# Editing a nanobody against a Bacteroidales excisionase

The target is an excisionase from Bacteroidales.

Target sequence: MREQTIDTTVCPPLKAEYLDIIDVSKLLKVEQKTVYNWVSAGKIPYLKANGRLLFLREEIDEMLRKQTTE

Starting nanobody, numbered sequentially rather than by an antibody scheme: QVQLVESGGGSVQAGGSLRLSCAASGTTSNIIVEGWFRQAPGKEREGVAALYRRIGRTYYADSVKGRFTVSLDNAKNTVYLQMNSLKPEDTALYYCAAEALNPYDDSGPLSNYYWGQGTQVTVSA

A model of the two together, with the target as the first chain:
Amino acid sequence: MREQTIDTTVCPPLKAEYLDIIDVSKLLKVEQKTVYNWVSAGKIPYLKANGRLLFLREEIDEMLRKQTTE
Amino acid sequence: QVQLVESGGGSVQAGGSLRLSCAASGTTSNIIVEGWFRQAPGKEREGVAALYRRIGRTYYADSVKGRFTVSLDNAKNTVYLQMNSLKPEDTALYYCAAEALNPYDDSGPLSNYYWGQGTQVTVSA
Repeated sequence: MREQTIDTTVCPPLKAEYLDIIDVSKLLKVEQKTVYNWVSAGKIPYLKANGRLLFLREEIDEMLRKQTTE
Repeated sequence: QVQLVESGGGSVQAGGSLRLSCAASGTTSNIIVEGWFRQAPGKEREGVAALYRRIGRTYYADSVKGRFTVSLDNAKNTVYLQMNSLKPEDTALYYCAAEALNPYDDSGPLSNYYWGQGTQVTVSA
């Protein structure tokens, strides 16, 4: 389970947490199709690597922070 | 791939300041996270600061918060570590590191870590 607080005193560097489409759909409580549509529309930050669609957890969290602090 | 070259190390008295630089070259568009680590003699390497390139979010070790600042100059592909109010316990070999995506290797790791050779910082009492 994910740690409640972010620990910035790690060795090696802060390891990026990568999510796949299933992880994002569960995190945001939407269908995978909805996440695909958001990617296509440029509404969610994403990466392409190893022939796969991926997401950085930190970028998803930042997107959500901006929505909640508006 | 990615190459990292540190500079800016040196000797300074306690209370002084230094600015370290980490110039990145190669496939730098694949860099996700950049950061600074340090290792004092007889100690394990520890993380000092990190920067998420695409969103600009920064993280710091508790021991350096308020004294060190990490920043990025996109035009130069260079990450800086501004070190203020230096203490003797900050003496260490400082390494720049980066995590970069491996975009075309379906059978390998999703990302690779790249390290510089290190630059020495010595803080005398």

All structures and binding changes here are computed predictions, and none has been checked by measurement.

## 1. I32V and V33L

Both edits are in CDR1, where Ile32 rests against the target's Leu47 and Leu56, and Val33 grazes its Leu14 and Ala16.

So here's the deal with this mutant: it is predicted to bind better, and it becomes the parent. Val32 keeps only the Leu56 contact, while Leu33 settles against target Lys15 and Ala16. Leucine's longer reach probably helps fill the space beside that loop, though the edits aren't tested separately.

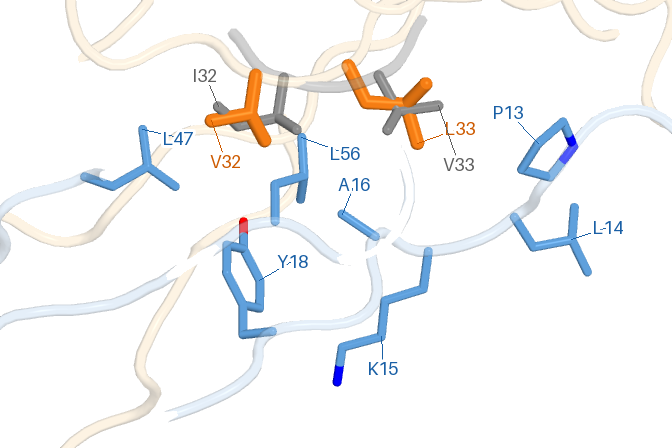
I32V and V33L near target Lys15, Ala16, Leu47 and Leu56, with old side chains gray, new ones orange and target residues blue. These views use one predicted model apiece and draw its polar contacts as dashes; the description keeps to bonds found in a majority of the models.

## 2. Y52N, Y59V, L110G and Y113I

In CDR2, Tyr52 and Tyr59 lie against target Glu58, with Tyr59 also hydrogen bonding to it and touching Pro13. In CDR3, Leu110 contacts target Tyr18 and Leu54, and Tyr113 skims Leu14.

These edits are thought to leave the binder far less able to bind, so the parent stays. No reliable complex emerges. Shrinking so many contacting side chains plausibly removes too much surface.

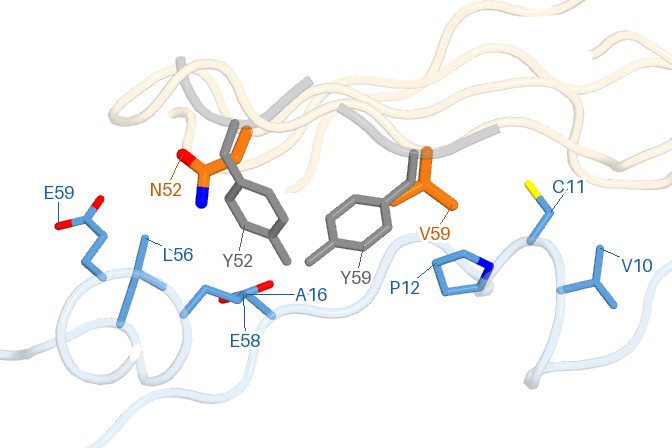
Y52N and Y59V near target Pro12, Leu56 and Glu58.

## 3. D106S and S111R

In CDR3, Asp106 just brushes target Asn50, and Ser111 sits against target Tyr18.

Adding these edits should make binding about the same, and they aren't kept. Arg111 retains Tyr18, reaches target Lys15 and hydrogen bonds to the Ala16 backbone, while Ser106 stays marginal. The binder's Leu33 loses Lys15, however, so the gains may be offset.

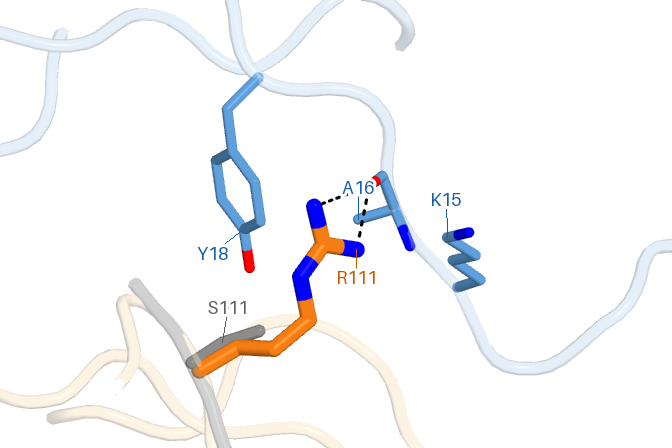
S111R beside target Lys15, Ala16 and Tyr18.

## 4. L33V and Y104S

The parent's Leu33 lies against target Lys15 and Ala16, while Tyr104 in CDR3 hardly reaches target Asn50.

This mutant is predicted to bind worse and is dropped. Val33 touches only target Leu14, and Ser104 hydrogen bonds to Asn50 through the backbone. The shorter reach at 33 is the likelier cause, which would fit mutant 1.

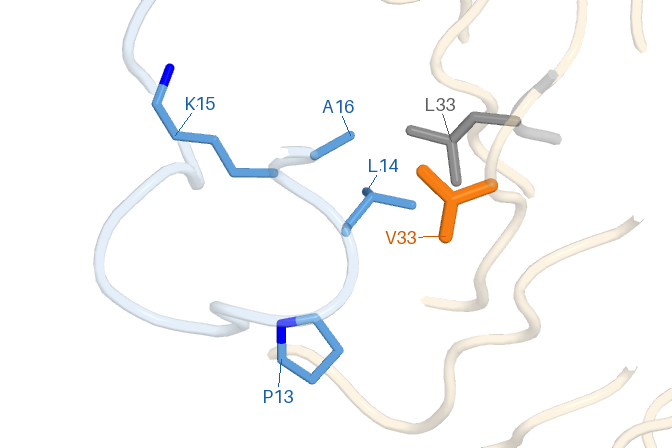
L33V beside the target's Pro13 to Ala16 stretch.

## 5. Y52P and N102R

The binder's Tyr52 leans on target Glu58, and Asn102 in CDR3 lightly touches target Ala49 and Asn50.

The pair is expected to leave the binder less able to bind, so the parent stands. Pro52 makes no lasting contact, Arg102 only grazes Asn50, and the binder's Ile55 loses target Glu59. Proline removes both a ring and a backbone NH, which may unsettle CDR2.

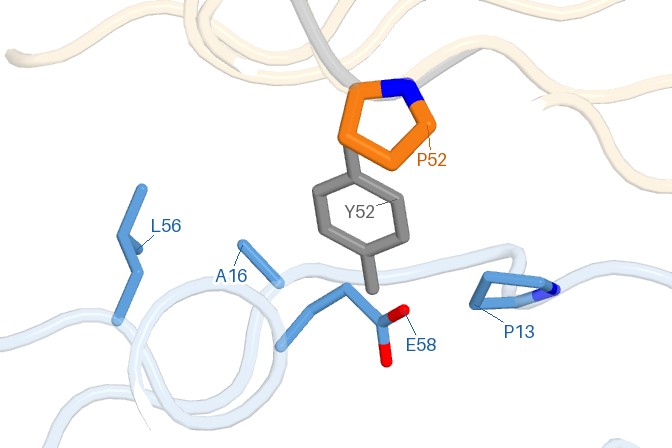
Y52P near target Pro13, Leu56 and Glu58.

## 6. Y104L and D105Q

Both CDR3 residues meet target Asn50, Tyr104 faintly and Asp105 more fully.

Adding these edits should make little difference to binding, and neither is kept. Both new residues form backbone hydrogen bonds with Asn50. Such bonds need no particular side chain, which may explain the tolerance. Since Tyr104 looks replaceable, suspicion in mutant 4 falls further on L33V.

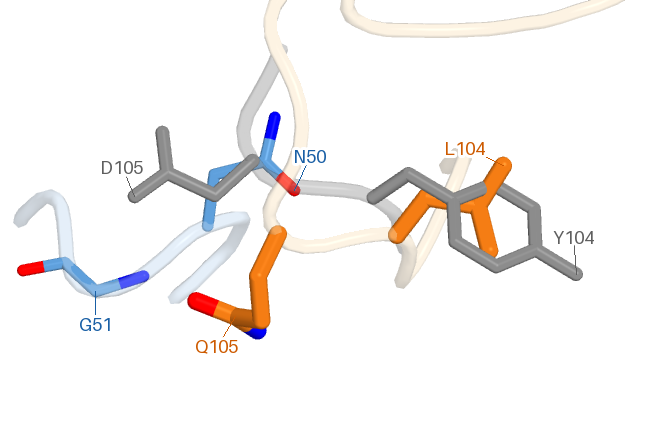
D105Q and Y104L beside target Asn50 and Gly51.

## 7. P103T, D105R, L110E and Y113I

These edits are all in CDR3. Pro103 grazes target Asn50 and Asp105 rests on it, Leu110 contacts target Tyr18 and Leu54, and Tyr113 skims Leu14.

Here's the deal with this one: it binds better in the prediction and becomes the parent. Thr103 has no stable contact, Arg105 hardly touches Asn50, and Glu110 keeps only Leu54. But the binder's Ile113 and Glu99 now meet target Lys15, its Ser111 hydrogen bonds to Tyr18, and its Ala50 reaches Pro13. The loop may simply seat better, and no single edit can take the credit.

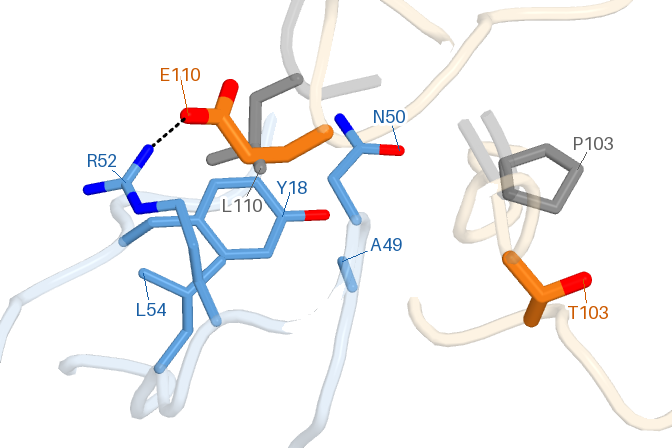
L110E and P103T near target Tyr18, Asn50 and Leu54.

## 8. Y52F and L101E

The parent's Tyr52 touches target Pro13 and Glu58. Leu101 in CDR3 lies against target Tyr18 and Leu47.

The mutant is thought to be far less able to bind and is discarded. Phe52 keeps the old contacts and adds target Ala16. Glu101 loses Tyr18, as does the binder's Ser111, and its Glu110 loses Leu54. A charge on this hydrophobic patch is a plausible culprit, although losing the Tyr52 hydroxyl could matter too.

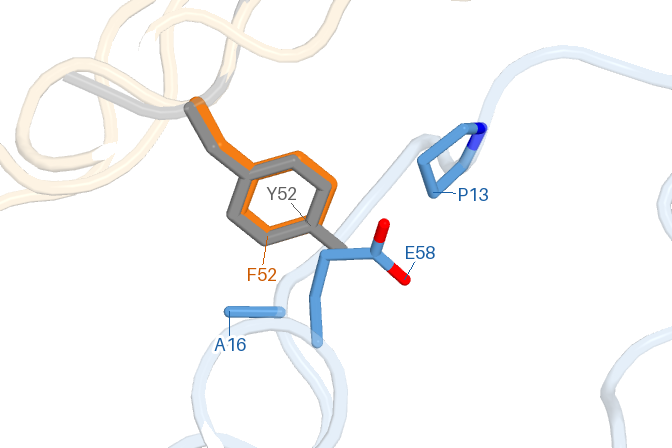
Y52F beside target Pro13, Ala16 and Glu58.

## 9. L33Y and Y52H

The parent's Leu33 fits against target Pro13, Lys15 and Ala16, and its Tyr52 shares Pro13 while also touching Glu58.

Adding these edits should make binding much weaker, so the parent is unchanged. The mutant can't be placed on the target with confidence. Tyrosine may crowd the loop at 33, and the smaller, more polar histidine may fill the site at 52 poorly.

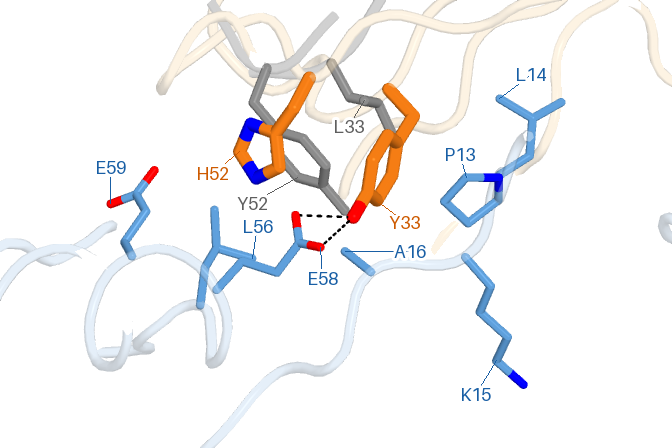
L33Y and Y52H near target Pro13, Lys15, Ala16 and Glu58.

## 10. Y52L and E99R

The binder's Tyr52 contacts target Pro13 and Glu58. Glu99 in CDR3 lies against target Lys15 and Tyr18, hydrogen bonding to Tyr18 and the Ala16 backbone.

This mutant is predicted to bind far worse and is set aside, with no dependable binding arrangement to inspect. Arginine would likely disrupt those hydrogen bonds and put a positive charge next to Lys15, but Y52L may contribute as well.

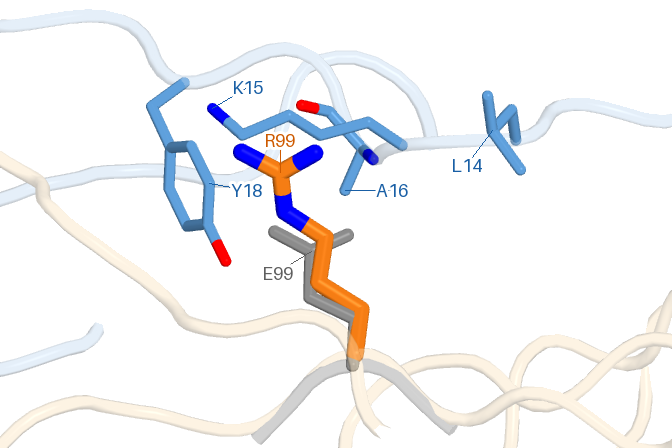
E99R laid onto the parent's pose, near target Lys15, Ala16 and Tyr18.

## 11. L33V, Y52S, R57K and L101I

The parent's Leu33 and Tyr52 flank target Pro13, and its Leu101 contacts Tyr18 and Leu47. Arg57 in CDR2 forms a salt bridge with target Glu62 and sits against the like-charged Arg65.

Together, the edits are expected to leave the binder much less able to bind, and none is kept. The modelled placement is too uncertain to read. Three of the swaps look conservative, but changing reach and shape across the interface while removing a ring may add up.

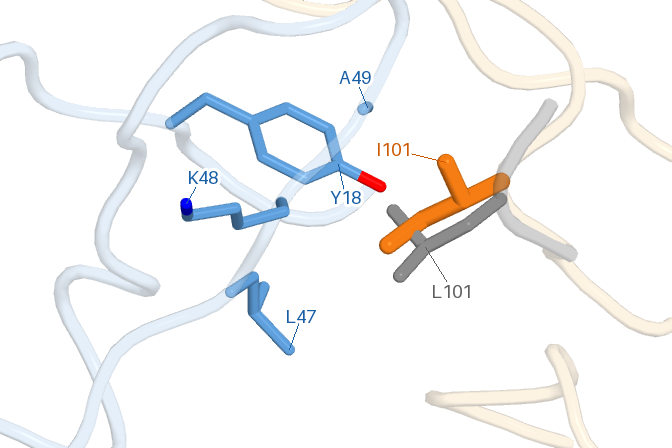
L101I laid onto the parent's pose, near target Tyr18, Leu47 and Ala49.

## 12. L33E, R54Y, I55L and Y104V

In CDR2, Arg54 forms a salt bridge with target Glu59, hydrogen bonds to the Tyr46 backbone and touches Leu47. Ile55 lies along target Glu58, Glu59 and Glu62. The binder's Leu33 contacts the target's Pro13 loop, and its Tyr104 grazes Asn50.

Adding this set should make binding far weaker, so the parent stays. No convincing complex is found. Tyrosine can't replace the salt bridge, and glutamate may suit the largely nonpolar contacts at 33 poorly, so either could be responsible.

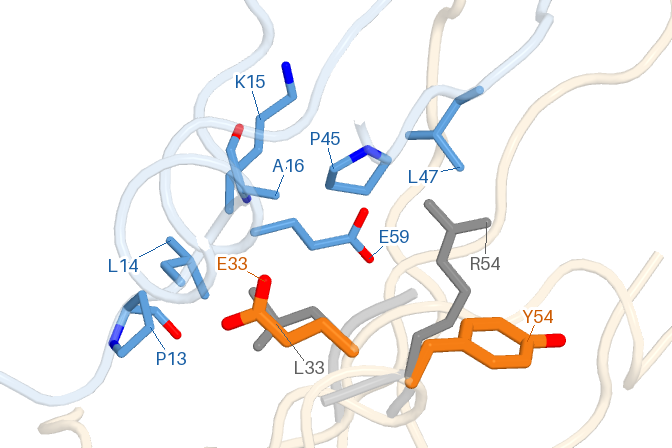
L33E and R54Y laid onto the parent's pose, near target Pro13, Lys15, Leu47 and Glu59.

## 13. Y59K and R105T

The parent's Tyr59 touches target Pro13 and hydrogen bonds to Glu58, while its Arg105 skims Asn50.

The deal here is that predicted binding is about the same, and the edits aren't carried forward. Lys59 gives up Pro13 but forms a salt bridge with Glu58, and Thr105 makes a backbone hydrogen bond with target Arg52. Other contacts shift both ways. It looks like an even trade, suggesting that Glu58 accepts either kind of partner.

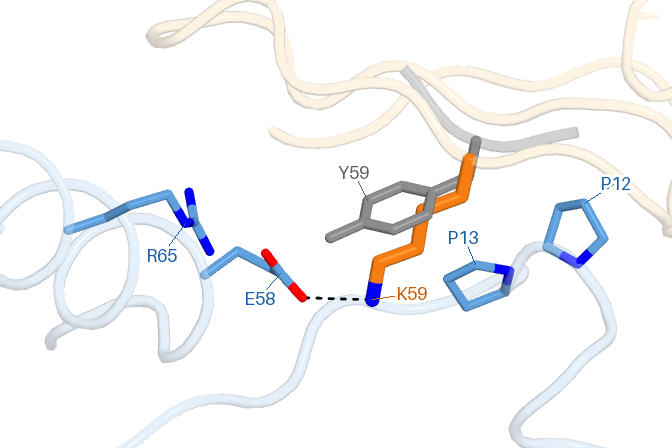
Y59K near target Pro13, Glu58 and Arg65.

## 14. V32Y and G108S

The binder's Val32 rests on target Leu56, and Gly108 in CDR3 hydrogen bonds to target Asn50 through the backbone.

This pair is thought to leave the binder less able to bind and is dropped. Tyr32 contacts Leu47 instead, while Ser108 loses the hydrogen bond and only brushes target Arg52. The binder's Arg54 loses Leu47, and its Ala50 and Tyr52 lose Pro13. The ring may displace its neighbors, or CDR3 may need glycine's flexibility.

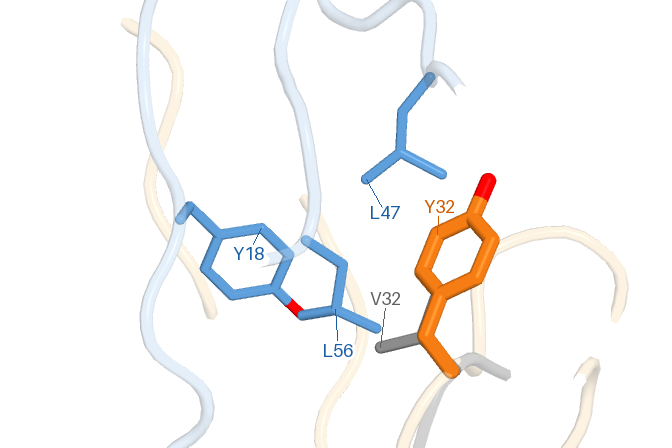
V32Y near target Tyr18, Leu47 and Leu56.

## 15. E34Y and R105Y

Glu34 in CDR1 has no consistent target contact, and Arg105 in CDR3 only skims target Asn50.

Adding these edits should make binding tighter, and this mutant becomes the parent. Tyr105 lies against target Asn50 and Gly51, where a flat ring may cover the exposed turn well. The binder's Arg57 gains a salt bridge with Glu58, though its Leu33 loses Ala16 and its Ser111 loses the Tyr18 hydrogen bond. Tyr34 makes no consistent contact either, so any contribution from it is probably indirect.

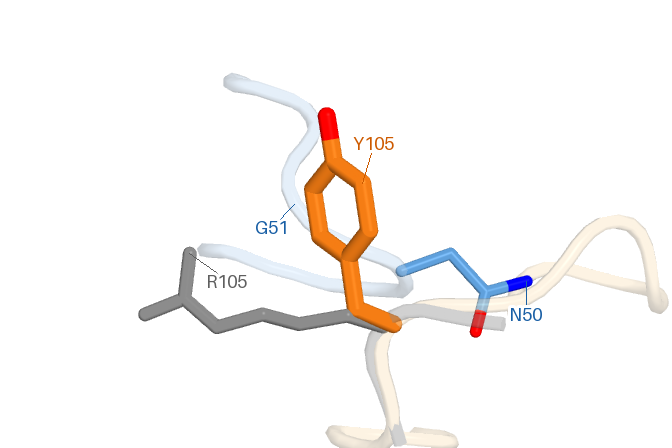
R105Y beside target Asn50 and Gly51.

## 16. L33D and A50L

The parent's Leu33 contacts target Pro13 and Lys15, and Ala50 in CDR2 sits against target Pro12 and Pro13.

This mutant comes out as a worse binder in the prediction, so the parent holds. Asp33 touches only target Leu14, and Leu50 touches Pro12 and Leu14. Both lose Pro13, as does the binder's Tyr52, and its Arg57 loses the Glu58 salt bridge. A short, charged residue at 33 and extra bulk at 50 may shift the target loop out of place.

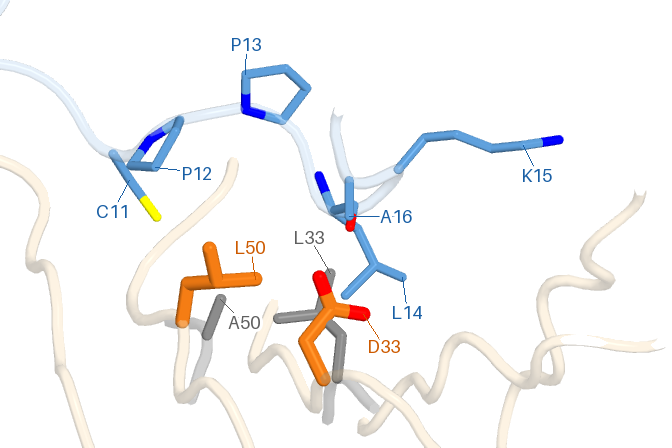
A50L and L33D near target Pro12, Pro13, Leu14 and Lys15.

## 17. Y52L and T103Y

The binder's Tyr52 contacts target Pro13 and Glu58, while Thr103 lightly touches target Lys48 and Asn50.

The mutant is expected to be far less able to bind and isn't kept. Tyr103 stays as peripheral as threonine, but Leu52 loses Pro13. Nearby, the binder's Tyr59 loses its hydrogen bond to Glu58, and its Ile55 loses Glu62. That points toward Y52L, with tyrosine perhaps bracing the rest of CDR2.

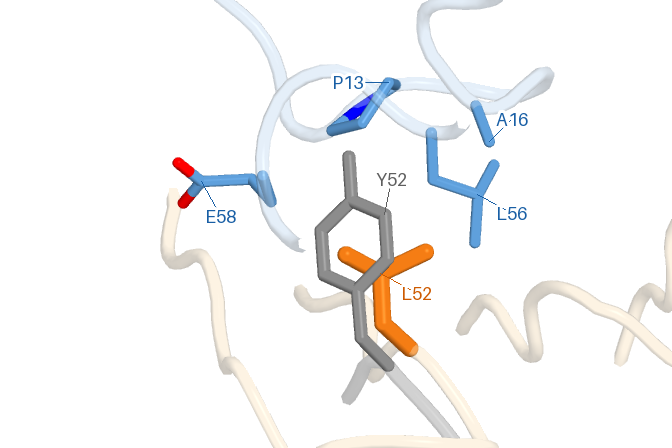
Y52L near target Pro13, Leu56 and Glu58.

## What this target wants from a binder

The best design is mutant 15, predicted to bind far better than the start, with a confidently modelled interface. It carries I32V, V33L, E34Y, P103T, D105Y, L110E and Y113I.

Final sequence: QVQLVESGGGSVQAGGSLRLSCAASGTTSNIVLYGWFRQAPGKEREGVAALYRRIGRTYYADSVKGRFTVSLDNAKNTVYLQMNSLKPEDTALYYCAAEALNTYYDSGPESNIYWGQGTQVTVSA

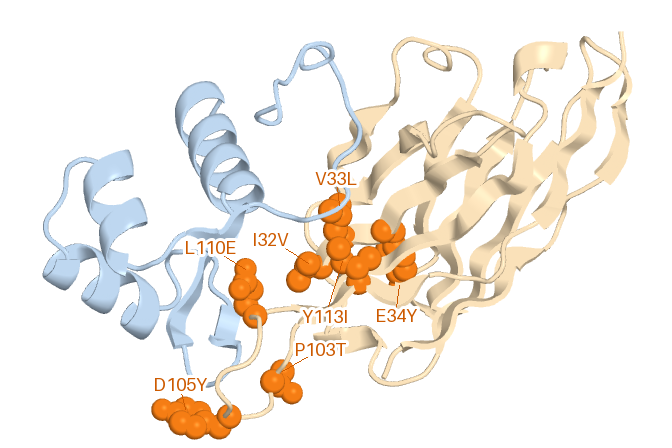
The final complex, with the target pale blue, the binder pale orange and side chains that differ from the start as orange spheres.

Because edits always come in groups, preferences at single positions are inferences. Along the target's Pro12 to Lys15 loop, the predictions favor close nonpolar contact: leucine at binder position 33, a small alanine at 50, and Phe37, Ile113 and Trp115 around target Leu14. On the target's strands, they favor modest hydrophobic side chains, with the binder's Val32 against Leu47 and Leu56 and its Leu101 against Tyr18, Leu47 and Ala49.

Charges are best matched locally. The binder's Arg54 and Arg57 pair with the acidic helix bearing target Glu58, Glu59 and Glu62, supported by its Ile55 and by tyrosine or lysine at 59. Its Glu99 and Glu110 both form salt bridges with target Lys15 in the final design. Around target Asn50, CDR3 relies largely on backbone hydrogen bonds and tolerates varied side chains at 104 to 106, with tyrosine at 105 in the best design.

Above all, the predictions favor keeping the binder's Tyr52, since every mutant that replaces it fares worse. They also argue against swapping out Leu33, adding bulk at 32, 50 or 108, removing Arg54, reversing the charge at 99 or placing an acid at 101.